Q: How can a nanobody hold a largely helical patch where small greasy side chains sit among lysines and glutamates? Greasy groups want to be covered, while the charges want partners or water. The target is macrophage migration inhibitory factor (MIF) from Kandleria.
Target sequence: MPFLRFTTNRTLTLQQDRKLKEAAGKVISLFPGKSERALMMHIEDNQIMYYQGDEQDAMYVDCKIYRHANKEERQAFTEALMDKVEEITAIPKSNIYLTIQEFDEFGFNGKLNG
Starting nanobody, the first baseline: QVQLQESGGGLVQAGGSLRLSCAASGNILKNNRVGWYRQAPGKEREFVAGIFRGYTNEADSVKGRFTISRDNAKNTVYLQMNSLKPEDTAVYYCAAFTLKELEWYWGQGTQVTVSS

Here is the predicted structure of the unmutated complex.
Amino acid sequence: MPFLRFTTNRTLTLQQDRKLKEAAGKVISLFPGKSERALMMHIEDNQIMYYQGDEQDAMYVDCKIYRHANKEERQAFTEALMDKVEEITAIPKSNIYLTIQEFDEFGFNGKLNG
Amino acid sequence: QVQLQESGGGLVQAGGSLRLSCAASGNILKNNRVGWYRQAPGKEREFVAGIFRGYTNEADSVKGRFTISRDNAKNTVYLQMNSLKPEDTAVYYCAAFTLKELEWYWGQGTQVTVSS
């Protein structure tokens, strides 16, 4: 029950969208019990974004997960996903922000879980 | 060629214990996410327990009864299963998810049968 949102001011091609989907689906497995089968993701390209006061190419990744991962898992997830975003989009890692929110309660399959 | 080999499965009475072992070729278990998954007939494969860089996690259904551990000297990961219940009956798979390739590697599975 993870949710990932990718937000960028870059225009992404269909191939880049598919590669981000594929990469996210693999990397989410670094969280215990998570898999692509339970992953929901949203890609928002062509957004108005400023970084350091300029229209630099940028990417924000918002990660929301049910339950908690340990620090090493969150670190490995962050590093692997940032590497993939840079590889796929050419946005440098210095222009990528990623946040992780962990939830004790998460609604899925018609119920509040937790 | 990466290979994972499970052992230690078998038939056991409810309340009993088993220890599963997962031996790997090469050093695939080092620095990667390694875990145990199980699949009962007609059901989807489900997460049981995992170990990553010394941190362990167990699924809620087995927490307190199953413990994952690693023996670095033997390049082996273990699943200690205590207080076994009939609902634990399944094929148990060892799996590794590699950070470098972002790929899954699966063992062939070992049958665990818990009789009432």
């Amino acid at each position: 029950m993870p949710f990932l949102r990718f937000t960028t001011n870059r225009t992404l091609t269909l191939q880049q969208d598919r590669k981000l989907k594929e990469a996210a689906g693999k990397v989410i497995s670094l969280f215990p019990g998570k898999s692509e089968r339970a992953l929901m993701m949203h890609i928002e390209d062509n957004q108005i974004m400023y970084y350091q006061g300029d229209e630099q190419d940028a990417m924000y990744v918002d990660c929301k997960i049910y339950r908690h991962a340990n620090k090493e898992e969150r670190q490995a997830f962050t590093e692997a996903l940032m590497d993939k975003v840079e590889e796929i989009t050419a946005i440098p890692k210095s222009n990528i922000y990623l946040t992780i929110q962990e939830f004790d309660e998460f609604g899925f399959n018609g119920k509040l879980n937790g | 060629q990466v290979q994972l080999q499970e052992s230690g499965g078998g038939l056991v009475q409810a309340g009993g214990s088993l220890r599963l072992s997962c031996a790997a070729s090469g050093n695939i278990l080092k620095n990667n996410r390694v875990g145990w998954y199980r699949q009962a007939p007609g059901k989807e494969r489900e997460f049981v327990a995992g170990i990553f860089r010394g941190y362990t996690n167990e699924a809620d259904s087995v927490k307190g009864r199953f413990t994952i551990s690693r023996d670095n000297a033997k390049n082996t990961v273990y699943l200690q299963m205590n207080s076994l219940k009939p609902e634990d009956t399944a094929v148990y798979y060892c799996a590794a998810f590699t950070l470098k390739e972002l790929e899954w590697y699966w063992g062939q599975g070992t049958q665990v049968t818990v009789s009432s």

A: Any binder here must cover Leu30, Val27, Ala76 and Ala80 of the target without leaving Lys26, Lys84, Glu72 or Glu79 badly matched. The starting nanobody is modelled with Phe97, Leu99 and Leu102 of CDR3 on the greasy part, and with Arg33 of CDR1 and Arg53 of CDR2 paired to glutamates. Residues are numbered sequentially along each chain, not by an antibody scheme. Both the structures and the effects on binding described here come from a prediction model; none was measured in a laboratory.

Q: Take F97M and L102I together, both in CDR3. One trades an aromatic ring for a flexible chain; the other only moves a branch. What happens?

A: F97M with L102I ranks far lower, so the baseline stands. There, Phe97 rests on the target's Lys26, Ser29 and Leu30, and Leu102 on Lys26, Val27 and Lys84. The variant has no trustworthy modelled placement, so its contacts can't be read. Losing the ring may hurt, but this pair can't separate the mutations.

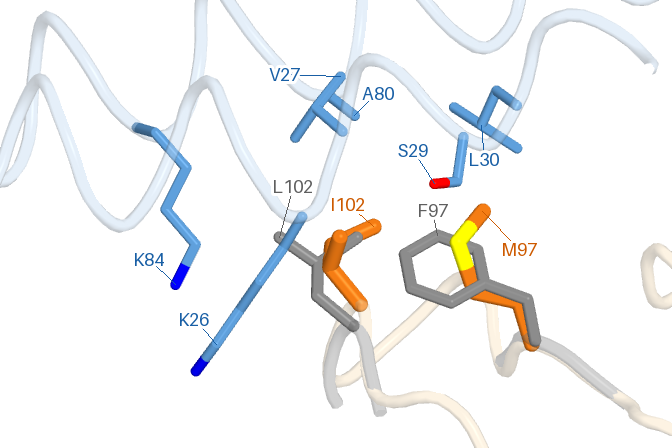
F97M and L102I near target residues Lys26, Leu30 and Lys84, with the old side chains gray, the new ones orange and the target's blue. The close-ups each come from a single predicted structure, whose polar contacts are dashed; the description keeps to bonds found in a majority of the models.

Q: What about R53K with T56S in CDR2? Both are conservative: one keeps the positive charge, the other the hydroxyl.

A: R53K with T56S leaves the ranking about the same, and the baseline is kept. Arg53 lies against the target's Glu72 and forms a salt bridge with it; Lys53 still touches Glu72, but without the salt bridge. Residue 56 has no steady contact with either side chain. Perhaps the retained positive charge near Glu72 is enough.

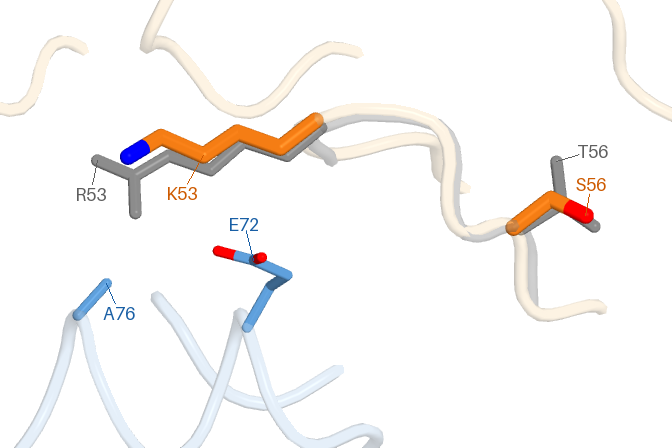
R53K and T56S, with target residues Glu72 and Ala76.

Q: And R33P in CDR1 with L102R in CDR3? That removes one positive charge and adds another elsewhere.

A: R33P with L102R underperforms badly in silico; the baseline doesn't change. Arg33 has a side-chain H-bond to the backbone of the target's Ser29, a salt bridge with Glu73, and contact with Leu30 and Pro32. Proline can't supply that charge. Arg102 would also bring positive charge towards Lys26 and Lys84, a likely clash of like charges. No reliable pose emerges, and the blame can't be divided.

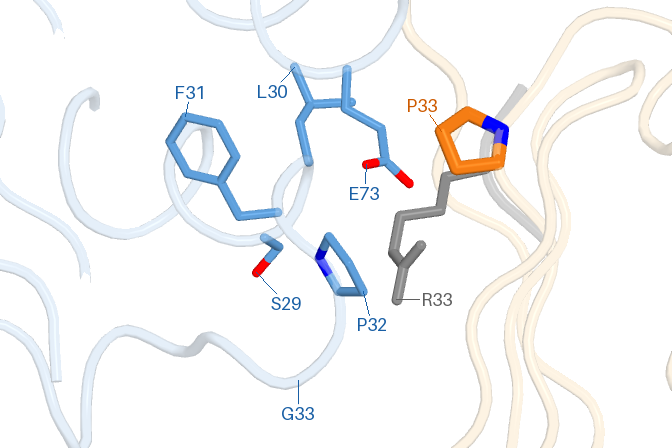
R33P laid onto the earlier design's pose, near target residues Ser29, Leu30 and Glu73.

Q: Now a single mutation, F97Q: a polar amide for the CDR3 ring. Does it work?

A: F97Q ranks far lower, and the baseline remains. With nothing else altered, the drop belongs to this position. Phe97 covers Leu30 and touches Lys26 and Ser29; the model finds no dependable placement for Gln97. The likely reason is that a polar chain is a poor cover for leucine.

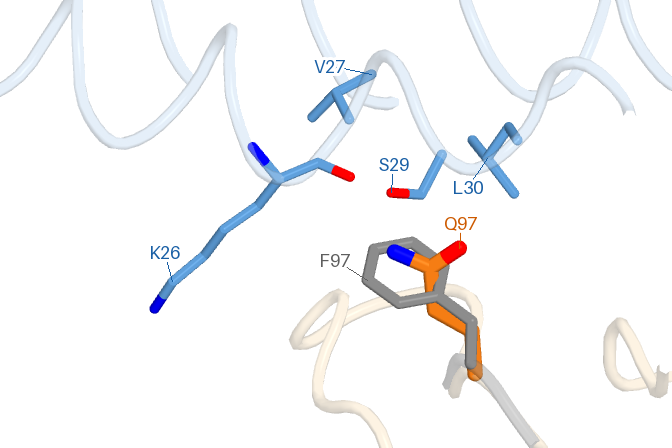
F97Q laid onto the earlier design's pose, near target residues Lys26, Ser29 and Leu30.

Q: What does K30S do in CDR1, where a long charged chain becomes a short polar one?

A: K30S is predicted to bind about as well as the baseline, which is kept. Neither Lys30 nor Ser30 has a steady contact with the target, so the charge probably does little at this spot.

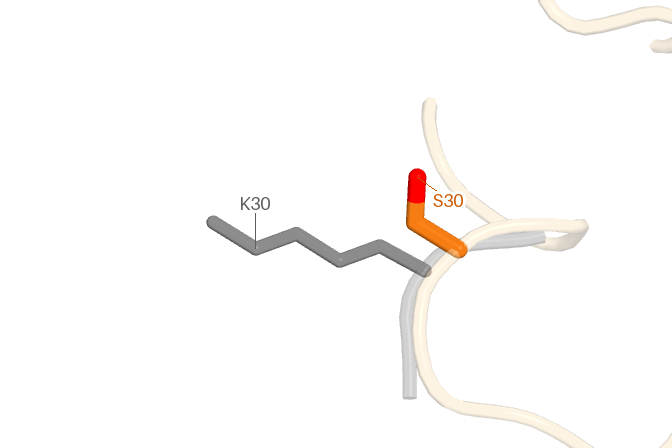
K30S, with no target residue close enough to be drawn.

Q: Back at position 97, how does F97P fare? Proline is greasy, but small and rigid.

A: For F97P, the predicted effect is strongly negative, and the baseline holds. The contacts of Phe97 with Lys26, Ser29 and Leu30 have no readable replacement, since the pose isn't reliable. As with glutamine, the missing aromatic ring is a plausible cause.

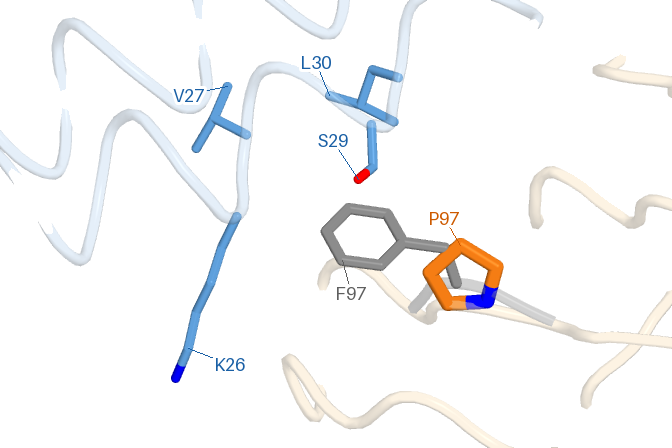
F97P laid onto the earlier design's pose, near target residues Lys26, Ser29 and Leu30.

Q: Does T56S matter alone, with CDR2 losing just a methyl group?

A: T56S makes no real difference to the ranking, so the baseline carries on. Neither Thr56 nor Ser56 has a steady target contact, which fits the neutral result.

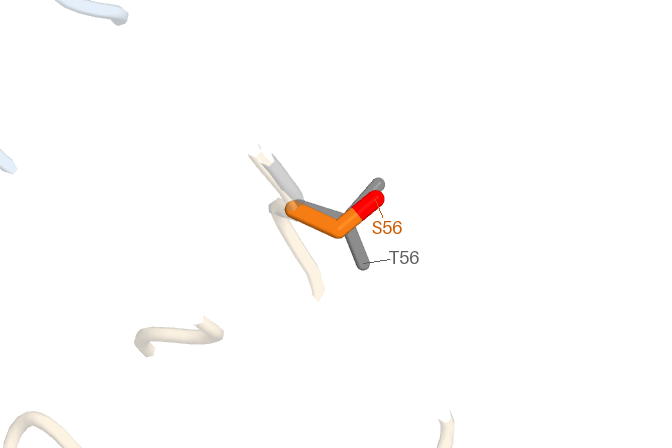
T56S, with no target residue close enough to be drawn.

Q: Consider Y55T in CDR2 with F97M in CDR3. Each gives up an aromatic ring.

A: Y55T with F97M ranks lower, and the baseline stays. Tyr55 lies against the target's Asn70 and Glu72, while Phe97 covers Leu30. The variant gives no dependable pose to compare. Losing aromatic surface is a reasonable explanation, though the two losses can't be told apart.

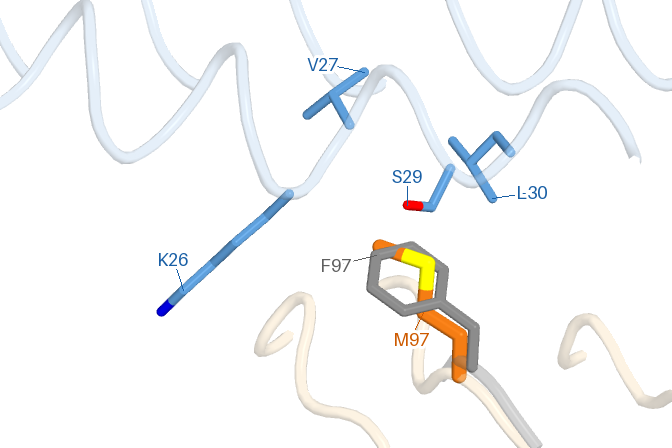
F97M, near target residues Lys26, Ser29 and Leu30.

Q: Y55R and N57K put two positive charges into CDR2. Do they help?

A: Y55R with N57K is predicted to bind worse, leaving the baseline in place. Tyr55 touches Asn70 and Glu72, and Asn57 touches Pro32. The new side chains have no confidently modelled contacts. Glu72 might have welcomed a positive charge, but any such gain doesn't show, and the contacts don't say why.

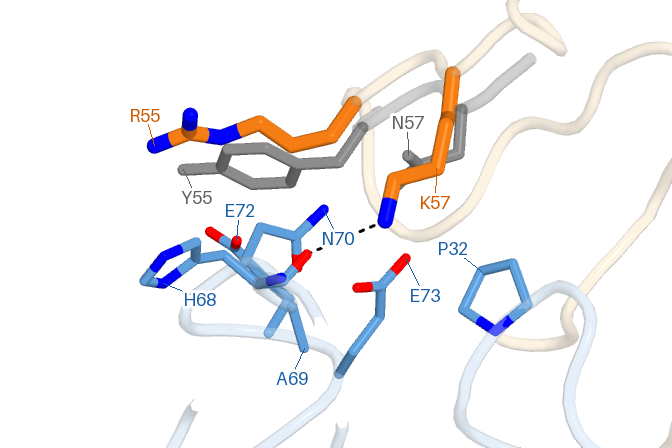
Y55R and N57K, near target residues Pro32, Asn70 and Glu72.

Q: Next, L29V and R33Y in CDR1: a slight trim, and an aromatic phenol in place of a charged chain.

A: L29V with R33Y ranks far higher and becomes the new baseline. Tyr33 gives up Arg33's bonds to Ser29 and Glu73 but rests on Leu30 and Glu72. The whole pose shifts: Phe52 gains Gln75 and Glu79, and Arg53 reaches Glu79, while Glu44 loses its salt bridge with Arg37. Residue 29 has no steady contact before or after, so Tyr33 is the likelier source of the gain, though neither mutation is isolated.

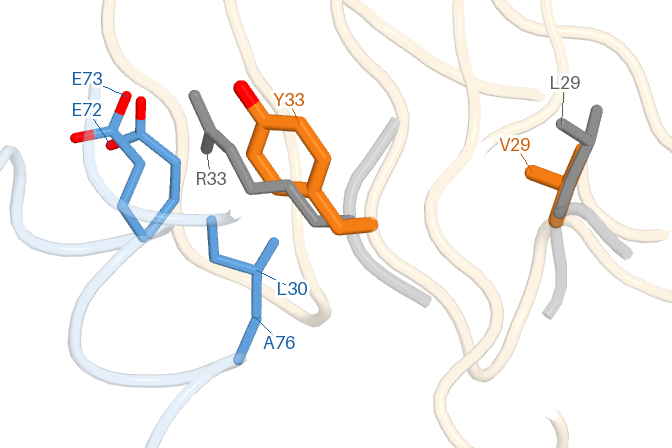
L29V and R33Y, with the old binder laid onto the new pose, near target residues Leu30, Glu72 and Glu73.

Q: On that baseline, what does F52E do in CDR2, swapping a greasy ring for a negative charge?

A: F52E ranks far lower, so the baseline is retained. Phe52 lies across the target's Glu72, Gln75, Ala76 and Glu79, whereas Glu52 gets no reliable pose. Repulsion between the new acid and the target's glutamates is the likely problem.

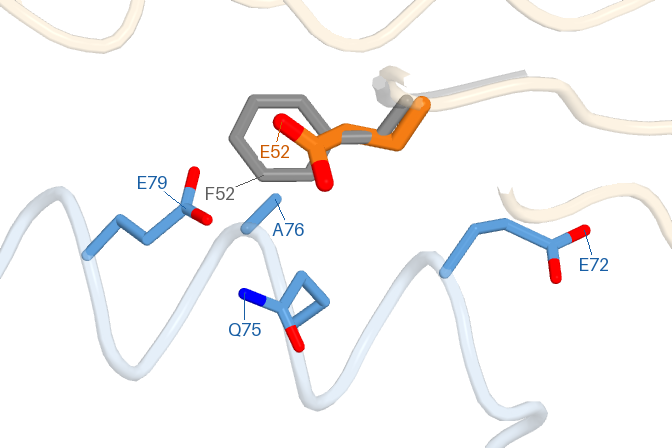
F52E, near target residues Glu72, Ala76 and Glu79.

Q: What of Y33F with F52L? The first removes only a hydroxyl; the second keeps the grease but loses a ring.

A: Y33F with F52L falls far behind in silico, and the baseline is unchanged. Tyr33 rests on Leu30 and Glu72, and Phe52 on Glu72, Gln75, Ala76 and Glu79. With no trustworthy pose for the variant, its contacts don't show which mutation does the damage.

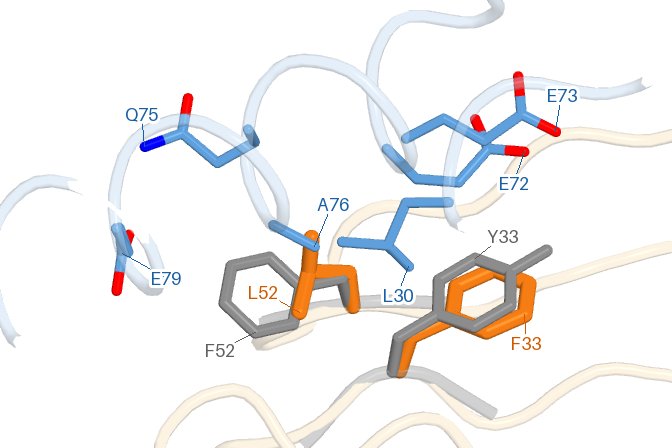
Y33F and F52L laid onto the earlier design's pose, near target residues Leu30, Glu72 and Ala76.

Q: F52V with F97W shrinks a CDR2 side chain and enlarges a CDR3 one. Is that a fair trade?

A: F52V with F97W gives a much weaker modelled interaction; the baseline stands. Phe97 now covers Lys26 and Leu30, and Phe52 spans the helix from Glu72 to Glu79. The variant has no dependable placement. Valine probably covers too little, but tryptophan's share of the loss is unknown.

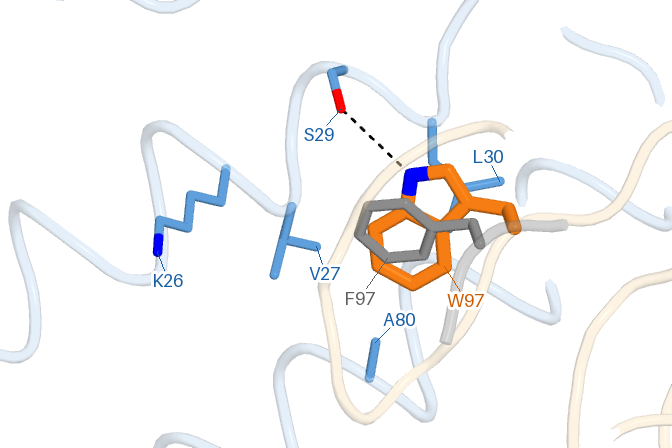
F97W, near target residues Lys26, Leu30 and Ala80.

Q: Could N57Y use a larger, aromatic side chain in CDR2?

A: N57Y underperforms the baseline, which is kept. Asn57 both touches the target's Asn70 and H-bonds to it. Tyr57 keeps the touch but loses the H-bond, a likely reason for the lower rank.

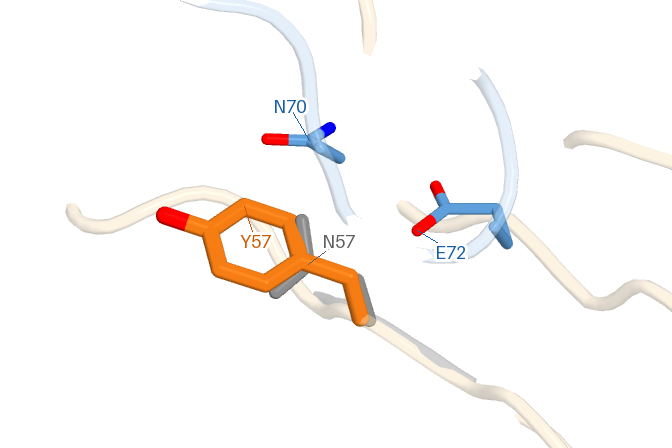
N57Y, near target residues Asn70 and Glu72.

Q: R53K returns, this time alone and on the shifted pose. What is its effect?

A: R53K outperforms the baseline in silico and replaces it. Arg53 lies against the target's Glu79 and forms a salt bridge with it; Lys53 keeps the salt bridge with less surrounding contact. The charge match survives, but the contacts don't explain the improvement.

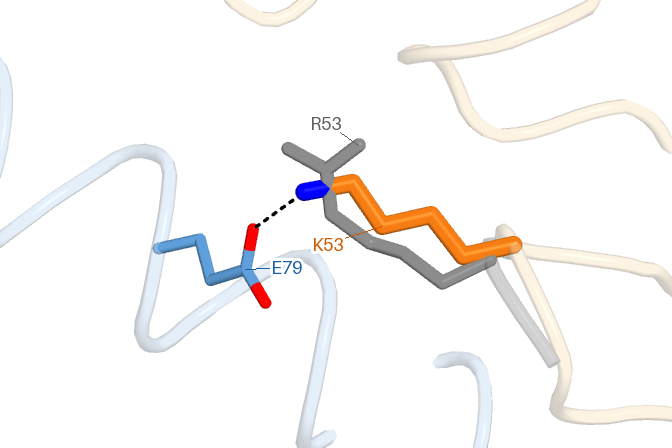
R53K, near target residue Glu79.

Q: F97M with L99F moves an aromatic ring from one CDR3 position to another. How does that rank?

A: F97M with L99F ranks far lower, and the baseline remains. Met97 still reaches Leu30 but loses Lys26. Phe99 keeps Glu79 and Ala80 and adds Ala76, yet Phe52 loses Glu72. Extra contact at position 99 evidently doesn't make up for the rest, though the mutations aren't separated.

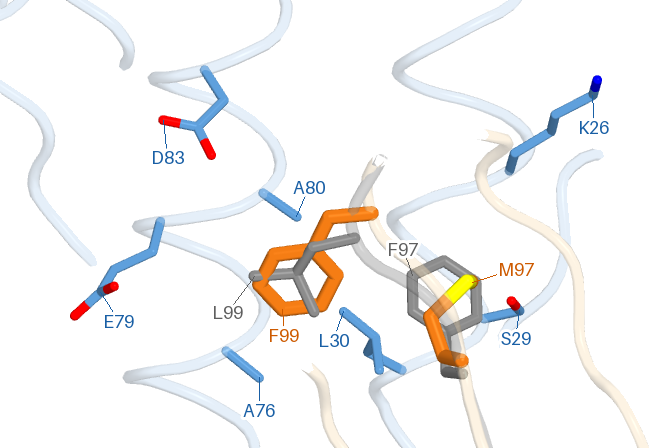
F97M and L99F, near target residues Lys26, Leu30, Ala76 and Ala80.

Q: And Y33K with F52V, giving CDR1 a positive charge and CDR2 a smaller greasy group?

A: Y33K with F52V is predicted to bind far worse, so the baseline holds. Tyr33 touches Leu30, Glu72 and Glu73, and Phe52 covers Ala76 and its neighbours. Despite the nearby glutamates, Lys33 comes with no reliable pose. Lost aromatic cover may be the reason, shared in unknown proportion.

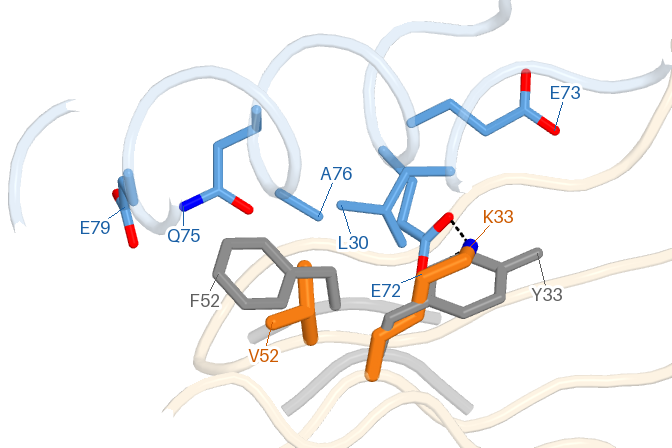
Y33K and F52V, near target residues Leu30, Glu72, Glu73 and Ala76.

Q: What do Y55K in CDR2 and E101D in CDR3 do together? The second only shortens an acid.

A: Y55K with E101D has a strongly negative predicted effect, and the baseline is kept. Yet Lys55 touches the same target residues as Tyr55: Lys71, Glu72 and Gln75. Residue 101 only grazes Lys26 in both versions. The contacts don't account for the drop.

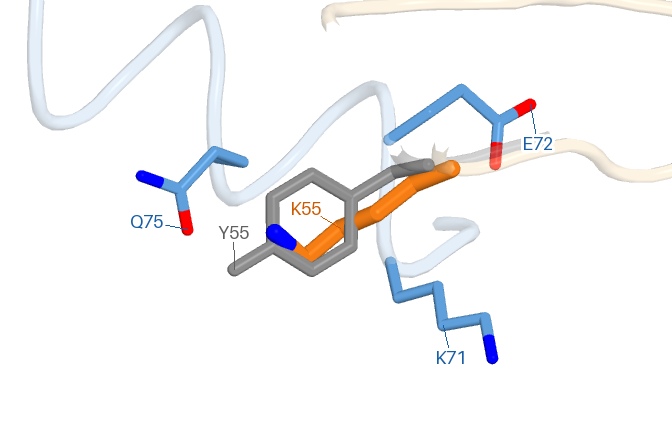
Y55K, near target residues Lys71, Glu72 and Gln75.

Q: K30S comes back, joined by N57S in CDR2. What do two small hydroxyl side chains bring?

A: K30S with N57S ranks higher and becomes the baseline. Ser57 keeps Asn57's touch and H-bond to Asn70 and adds an H-bond to Glu72, a plausible source of the gain. Residue 30 still has no steady contact, and K30S was neutral alone on the starting design, but N57S isn't tested by itself.

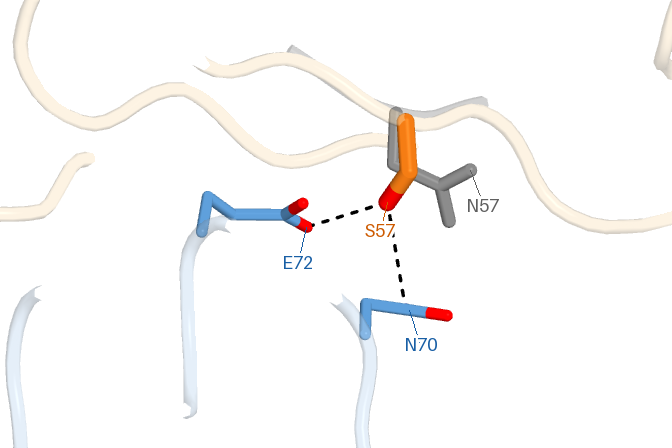
N57S, near target residues Asn70 and Glu72.

Q: Which design is best overall, then?

A: That latest baseline, which carries L29V, K30S, R33Y, R53K and N57S. It ranks far higher than the start, with a confidently modelled interface.
Best design: QVQLQESGGGLVQAGGSLRLSCAASGNIVSNNYVGWYRQAPGKEREFVAGIFKGYTSEADSVKGRFTISRDNAKNTVYLQMNSLKPEDTAVYYCAAFTLKELEWYWGQGTQVTVSS

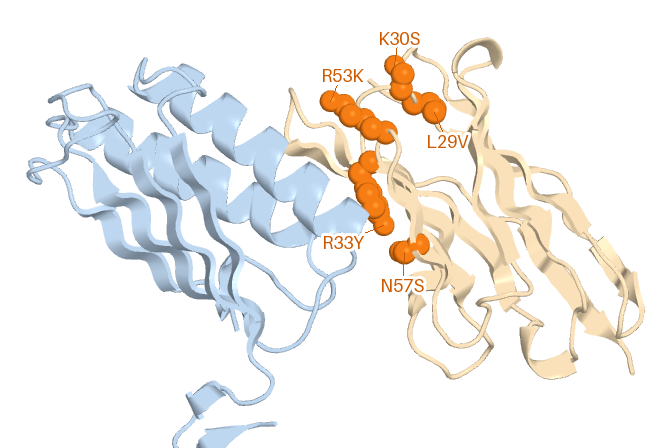
The whole complex, with the target pale blue, the binder pale orange and the side chains that differ from the start as orange spheres.

Q: So what does this target want from a binder?

A: The predictions favor an aromatic ring at 97 over Leu30 and Lys26: glutamine and proline each fail there alone, and methionine fails in every pairing. They also favor phenylalanine at 52 across Glu72, Ala76 and Glu79. An acid there fails alone, while leucine and valine fail only in company, so the case against them is weaker.

Tyrosine suits position 33 beside Leu30 and Glu72, and tyrosine at 55 outranks threonine, arginine and lysine, though each of those replacements came with another mutation. Position 53 wants a positive charge facing Glu79, with lysine preferred in the shifted pose. Position 57 wants a small polar side chain that can H-bond to Asn70; tyrosine loses that bond.

Leu102 covers Val27 and the neighbouring lysines, and its replacements did badly, but never alone. Leu99 on Ala80, Glu103 paired with Lys26, and Trp104 on Ser29 and Leu30 complete the modelled interface; the last two are untested. Positions 30 and 56 tolerate small polar side chains. Above all, the predictions advise against placing an acid by the glutamates or giving up the ring over Leu30.